The target is an archaeal DUF2283 domain-containing protein.

Target sequence: MKIEYDSDVDAAYIYLDESPQARAEKTIELNENIIVDFDKNGKLIGIEILSASKVLRDKSTLSTKAISA

Starting nanobody, numbered sequentially along the chain: EVQLVESGGGLVRAGGSLRLSCAASLRSFLWRIDAMGWFRQDPGKEREFVAAISWDGGSTSYPDSVKGRFTISKDNARNAVYLQMNNLKPEDTAVYYCAVILKARRRDYYKDYWGQGTQVTVSS

The two are predicted to dock like this:
Amino acid sequence: MKIEYDSDVDAAYIYLDESPQARAEKTIELNENIIVDFDKNGKLIGIEILSASKVLRDKSTLSTKAISA
Amino acid sequence: EVQLVESGGGLVRAGGSLRLSCAASLRSFLWRIDAMGWFRQDPGKEREFVAAISWDGGSTSYPDSVKGRFTISKDNARNAVYLQMNNLKPEDTAVYYCAVILKARRRDYYKDYWGQGTQVTVSS
């Protein structure tokens, strides 16, 4: 499981399928800030978090992940 | 984060040809390539636009100074662009920079990245 954070847009992506062939076939918005991606077989491949610095309780996780990535 | 790897520069006589290549290393669901292109810069001068290609539609753009001589093309599978430079002139001597424009997946937000440049020298 890999977490990507981009401070320019304040968005994070949690990769549950890290394969380079992973493709989002179906996307479901849970709310305005949480979007879930599935492949063609219905498998969960990732989660996009918008306004990540406001939605996530611990902002230091975003900084630590960006450095370690 | 994206890295651009340029190649294909060198020394050529006037009238000759060179083909520049640039590949973008991008793996992110947060960003996608919107366009790629080439700029050039002589020492002591401002950068000059040379060619651009849109990523979805493949539309190309060139200034009059290179139209008919330079052709930009792309390979979406490799995230790469190519610049075929024909009938080169001494005035084409410059450092050629690859550029990529990224668009955020969920916002109307754009950012650009530039390569380190590759030298093209056209001798008389």

All structures and binding effects here are computed estimates that would still need confirming by experiment.

Q: In the binder's CDR1 loop, Phe29 rests against the target's Tyr13, Tyr15 and Ala22, with a backbone hydrogen bond to Tyr15. Can F29S be regarded as beneficial for engaging the target?

A: No, it is predicted to be detrimental, so the starting design stays. No reliable binding pose emerges. Serine is probably too small to replace the ring's packing against the two tyrosines.

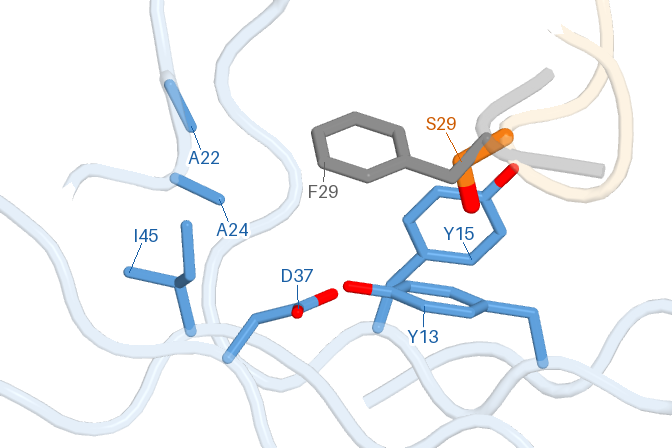
F29S near the target's Tyr13, Tyr15 and Ala22, with the old side chain gray, the new one orange and target residues blue. In every panel, a dashed line is a polar contact in that particular model; the text counts only contacts that most of the models share.

Q: Besides Phe29, the binder uses Arg27 to hydrogen-bond to the target's Ser19 backbone, and Arg106 in CDR3 to lie along Ile35 and Leu50 and salt-bridge to Glu48. Do R27D, F29V and R106I give better predicted affinity than the starting design has?

A: No, far poorer. The variant cannot be placed with confidence. Losing two positive charges and adding a negative one plausibly suits this acidic target badly, though the smaller residue at 29 may also matter.

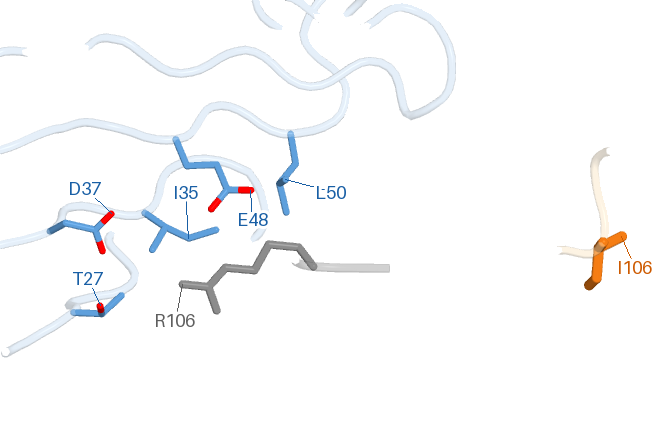
R106I, laid onto the earlier pose, near the target's Ile35, Glu48 and Leu50.

Q: The binder's Tyr109 leans on the target's Asp8 and Val9. If we introduced Y109H with R27L and F29L, which replace the residues touching Ser19 and the target's tyrosine pair, should we expect improvement?

A: No, expect a steep decline. Leucine keeps position 29 hydrophobic, but with three changes and no dependable pose, the cause remains open.

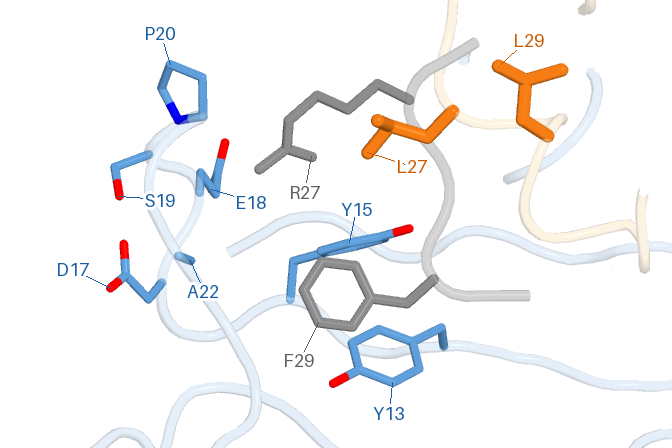
F29L and R27L, overlaid on the earlier pose, near the target's Tyr13, Tyr15 and Ser19.

Q: The binder's Trp31 hydrogen-bonds to the target's Asp6 and touches Val9, Arg107 holds Val9 by packing and a bond to its backbone, and Phe29 still covers the tyrosines. How does binding shift, if at all, with F29R, W31Y and R107H?

A: It is predicted to shift upward, and all three changes carry forward. Arg29 keeps the tyrosine packing and hydrogen-bonds to the target's backbone at Asp17, Ser19 and Ile45, while its own backbone bonds to Glu4 and Tyr15. Tyr31 retains Asp6, His107 retains Val9, and the binder's Tyr109 gains a hydrogen bond to Asp8. Arginine's long stem and polar tip offer an appealing explanation, although this round does not isolate it.

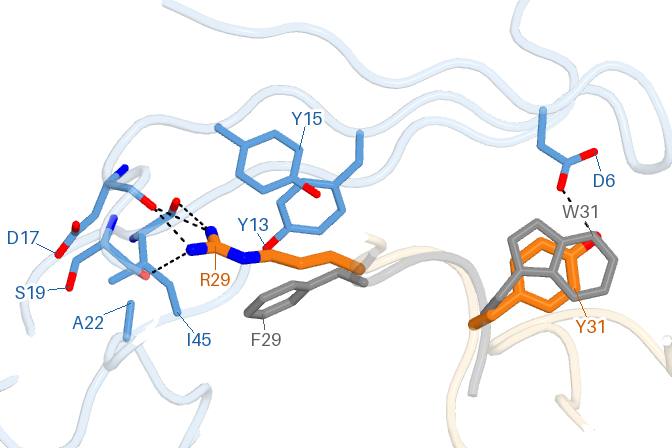
F29R and W31Y among the target's Asp6, Tyr13, Tyr15, Asp17, Ser19 and Ile45.

Q: The binder's Leu30 nestles among the target's Glu4, Ala11, Ala12, Tyr13 and Glu48, Arg105 forms salt bridges with Asp37 and Glu48, and Arg29 has its new hydrogen bonds. Would R29V, L30R and R105S hurt how the binder sticks?

A: Yes, they are predicted to hurt badly, leaving no convincing pose. Valine and serine cannot reproduce the arginines' long reach, and a charged residue at 30 probably fits poorly against the alanines.

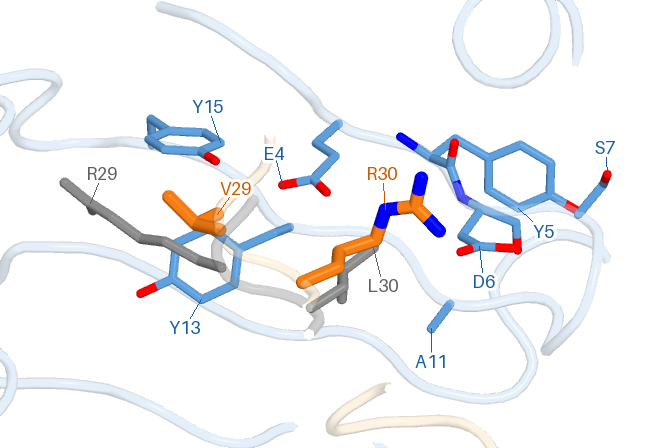
R29V and L30R, laid onto the earlier pose, near the target's Glu4, Ala11, Tyr13 and Tyr15.

Q: Can L30S alone, replacing the binder's leucine on that patch around Ala11, Ala12 and Tyr13, be considered beneficial?

A: No, it is computed to be strongly detrimental, and the binding pose becomes uncertain. A small polar side chain likely leaves this nonpolar surface uncovered, which points to position 30 as an anchor.

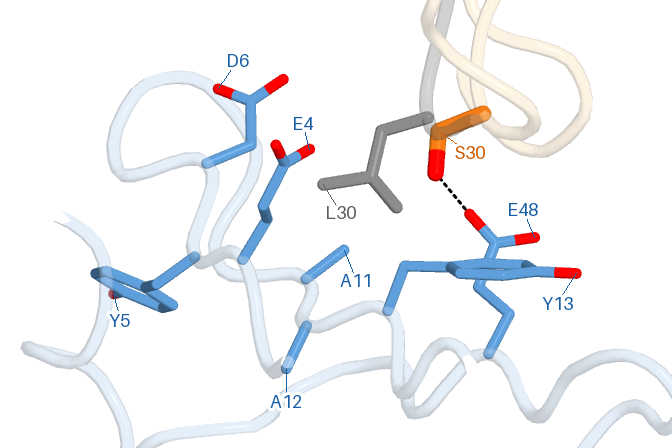
L30S beside the target's Ala11, Ala12 and Tyr13.

Q: The binder's Ser28 hydrogen-bonds to the target's Glu4, Leu30 covers the alanine patch, and Arg105 pairs with Asp37 and Glu48. Do S28G, L30F and R105Y give better affinity than the best design so far?

A: No, predicted affinity is much poorer, with no trustworthy pose to inspect. Phenylalanine may be too bulky for the patch, but removing a hydrogen-bonding hydroxyl and a positive charge could matter just as much.

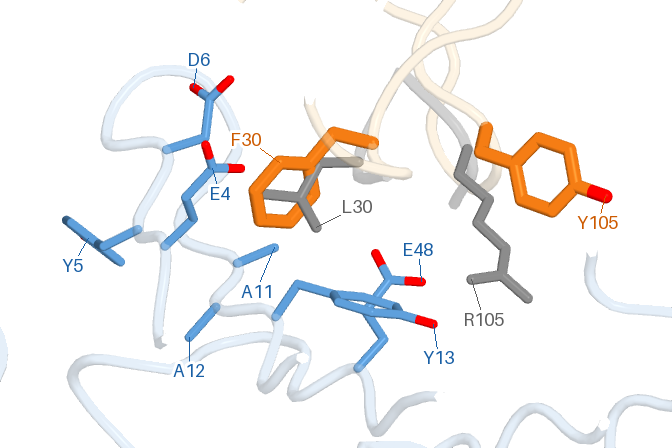
L30F and R105Y with the target's Glu4, Ala11, Tyr13 and Glu48.

Q: By now the binder's Arg27 only grazes the target's Glu4 and Tyr15, while Leu30 sits on the alanines and Tyr31 bonds to Asp6. If we introduced R27G, L30M and Y31V, should we expect the binder to improve?

A: No, expect a decline. Met30 keeps leucine's partners and adds the target's Tyr5 and Asp6, but Gly27 hardly reaches Glu4 and Val31 makes no lasting contact. The binder's Ser28 and Arg29 also lose their bonds to Glu4. These losses seem to outweigh gains elsewhere, such as Ala104 settling against the target's Val9.

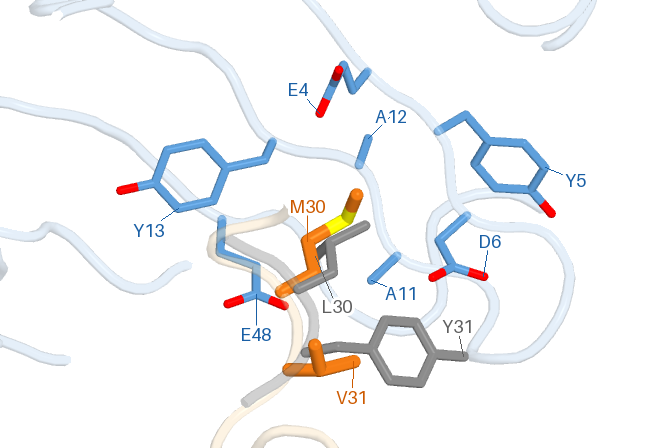
L30M and Y31V near the target's Glu4, Tyr5, Asp6 and Tyr13.

Q: The binder's Arg29 grips the region around the target's Tyr15 with both side chain and backbone. Which way, if any, does binding move with R29P?

A: Sharply downward in the prediction, and no clear pose is found. Proline lacks both arginine's reach and a backbone NH to donate, and its ring may also distort the loop.

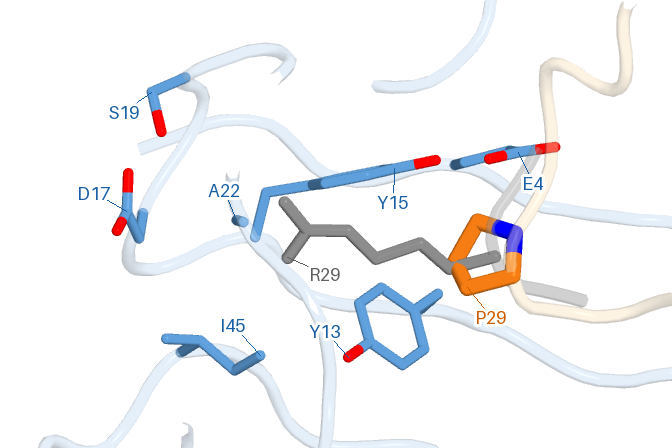
R29P among the target's Glu4, Tyr13, Tyr15 and Asp17.

Q: The binder's Ala104 just brushes the target's Val9, while Leu30 and Tyr31 hold the alanine patch and Asp6. Would L30H, Y31H and A104V hurt its grip?

A: Yes, they are predicted to hurt a great deal. The complex is too uncertain to read, but a polar ring at 30 is a reasonable suspect, given how serine fares there.

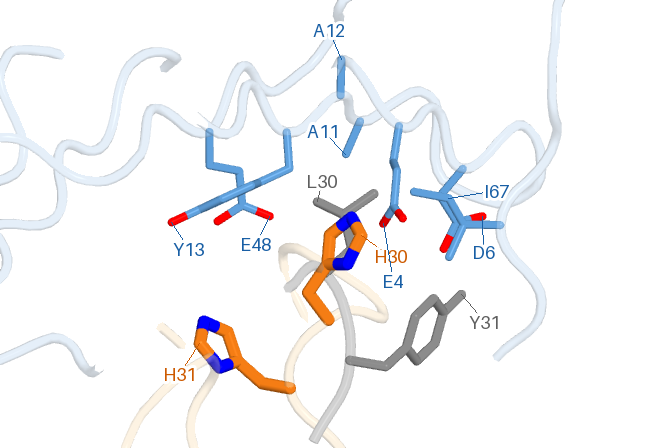
L30H and Y31H near the target's Asp6, Ala11, Ala12 and Tyr13.

Q: The binder's Arg27 makes only glancing contact with the target's Glu4 and Tyr15. Can R27M be regarded as beneficial?

A: Yes, it is predicted to be beneficial, and it joins the best design so far. Met27 merely skims the target's Lys2 and Tyr15, while the binder's Lys111 gains packing against Asp8. These contacts do little to explain the gain.

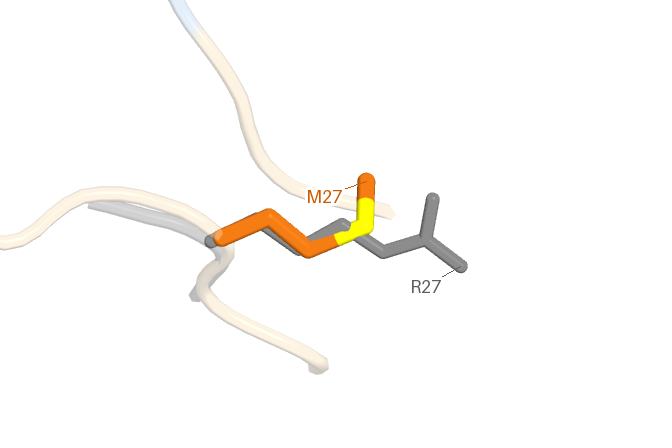
R27M, with no target residue close enough to be drawn.

Q: The binder's Leu30 touches the alanine patch and Glu48, and Ser54 in CDR2 has no steady partner. Arg106 lies along the target's Ile35 and Leu50, now salt-bridging to both Glu29 and Glu48. Do L30I, S54R and R106H give better affinity than the best design so far?

A: Yes, predicted affinity is better, and all three are kept. Ile30 covers Glu4, Ala11, Ala12 and Tyr13, Arg54 finds no steady partner either, and His106 stays on Ile35 and Leu50 without the salt bridges. Lys111 loses its extra packing. The bridges from 106 appear dispensable, and isoleucine may fit its patch better, but the contacts do not reveal which change helps.

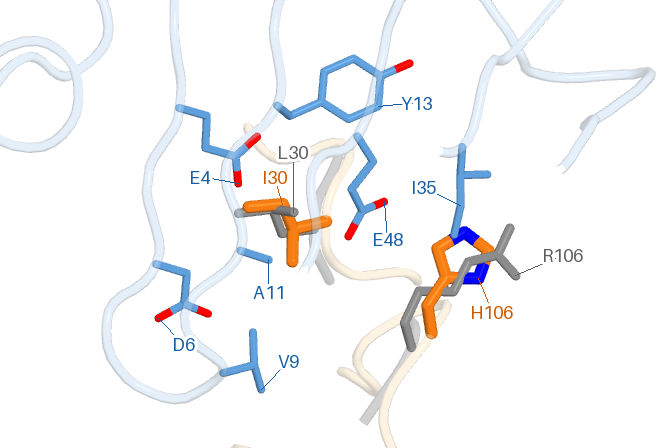
L30I and R106H with the target's Ala11, Tyr13, Ile35 and Glu48.

Q: The binder's Tyr31 bonds to the target's Asp6, Arg105 engages Thr27, Asp37 and Glu48, and His106 covers Ile35 and Leu50. Should we expect improvement from Y31I, R105L and H106S?

A: No, expect a large decline. Leu105 rests on Ile35 and Glu48, but Ile31 scarcely reaches Asp6 and Val9, and Ser106 only brushes Leu50. The binder's Tyr109 lets go of Asp8, and Lys111 of Asp6. A new salt bridge from the binder's Arg32 to Glu48 and some added packing apparently cannot repay so many lost polar contacts.

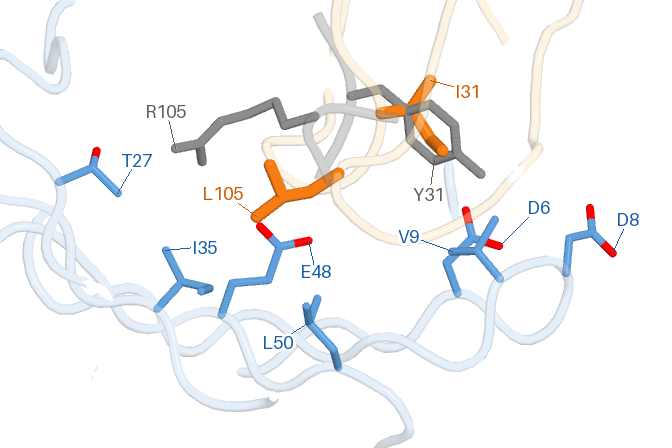
R105L and Y31I near the target's Asp6, Val9, Thr27, Ile35 and Glu48.

Q: The binder's Ile30 occupies the alanine patch, Arg105 pairs with the target's Asp37 and Glu48, and Tyr109 holds Asp8 and Val9. How does binding shift, if at all, with I30R, R105Y and Y109L?

A: Modelled binding shifts far downward, without a credible pose. As in the earlier round with arginine at 30, charge arrives at a nonpolar spot and leaves an acidic one, and either could be costly. Leucine at 109 also lacks tyrosine's hydroxyl.

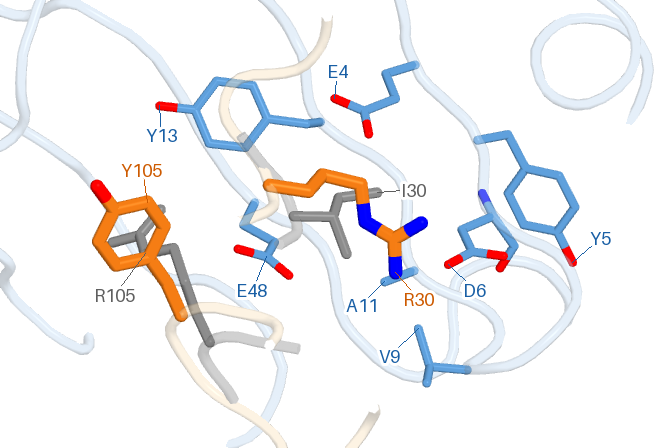
I30R and R105Y, overlaid on the earlier pose, near the target's Ala11, Tyr13 and Glu48.

Q: The binder's Ser28 bonds to the target's Glu4, Ile30 sits on the neighboring alanines, and Tyr109 bonds to Asp8. Would S28D, I30V and Y109W hurt how it sticks?

A: Yes, they are expected to hurt severely, and the binder's placement is unresolved. Aspartate may repel Glu4, valine may underfill the patch, and tryptophan may crowd its site, but this round cannot separate those possibilities.

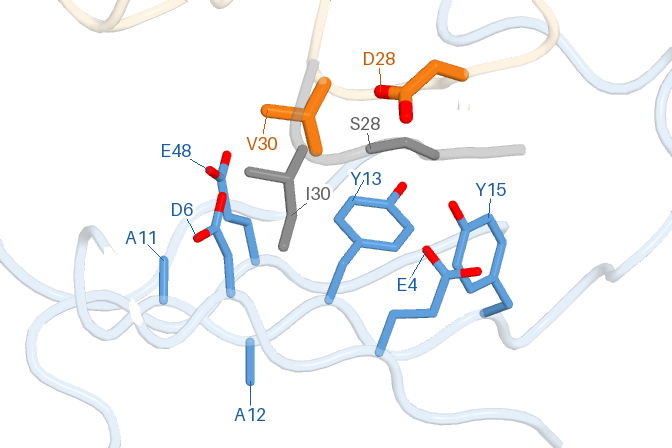
I30V and S28D beside the target's Glu4, Ala11, Ala12 and Tyr13.

Q: The binder's Met27 lightly touches the target's Glu4 and Tyr15, Arg29 spans the tyrosines and nearby backbone, and Arg105 bridges Asp37 and Glu48. Do M27D, R29Y and R105Y give better affinity than the best design so far?

A: No, computed affinity is far poorer, and no pose is well supported. Tyrosines probably cannot replace the arginines' polar networks, and the added negative charge may be unwelcome too.

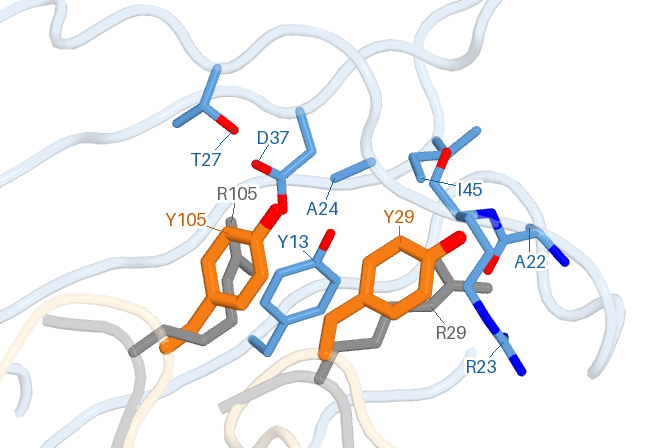
R29Y and R105Y, laid onto the earlier pose, near the target's Tyr13, Thr27, Asp37 and Ile45.

Q: The binder's Arg29 reaches past the target's tyrosines to the backbone of Asp17, Ser19 and Ile45. If we introduced R29S alone, should we expect improvement?

A: No, expect a steep decline. Ser29 keeps the backbone bonds to Glu4 and Tyr15, touches both tyrosines and adds a hydrogen bond to Tyr15. It no longer reaches Asp17, Ser19 or Ile45, which suggests that those distant bonds supply much of arginine's value.

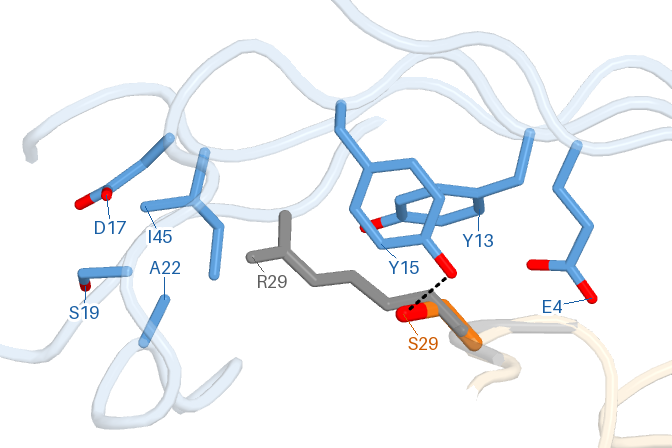
R29S among the target's Tyr13, Tyr15, Asp17, Ser19 and Ile45.

The best design overall carries R27M, F29R, L30I, W31Y, S54R, R106H and R107H. It is predicted to bind far better than the starting design, with moderate confidence in its modelled interface.

Final sequence: EVQLVESGGGLVRAGGSLRLSCAASLMSRIYRIDAMGWFRQDPGKEREFVAAIRWDGGSTSYPDSVKGRFTISKDNARNAVYLQMNNLKPEDTAVYYCAVILKARHHDYYKDYWGQGTQVTVSS

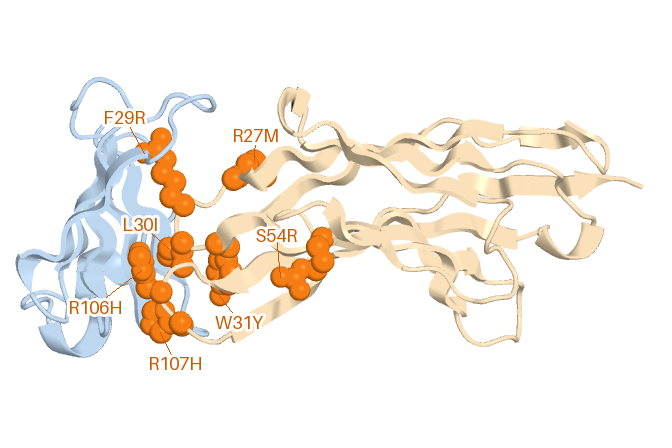
The whole final complex, with the target pale blue, the binder pale orange and side chains that differ from the start as orange spheres.

So what does this target want? The predictions favor a pair of anchors in the binder's CDR1. Position 29 does best with arginine, which lies across the target's Tyr13 and Tyr15 and bonds to the backbone beyond. Position 30 does best with leucine or isoleucine on the patch around Ala11 and Ala12. On either side, the binder's Ser28 and Tyr31 offer hydrogen bonds to the target's Glu4 and Asp6, and methionine is preferred to arginine at 27 for unclear reasons.

In CDR3, where the evidence comes from combined changes and modelled contacts, the favored design keeps Arg105 against the target's Asp37 and Glu48, and Lys111 against Asp6 and Asp8. Rings do the packing: His106 on the target's Ile35 and Leu50, His107 on Val9, and Tyr109 on Asp8 and Val9, with the latter two also forming hydrogen bonds.

The predictions argue most directly against serine or proline at 29 and serine at 30. Less directly, they discourage charged or aromatic residues at 30, aspartate at 27 or 28, aliphatic residues at 31, and giving up the positive charge at 105.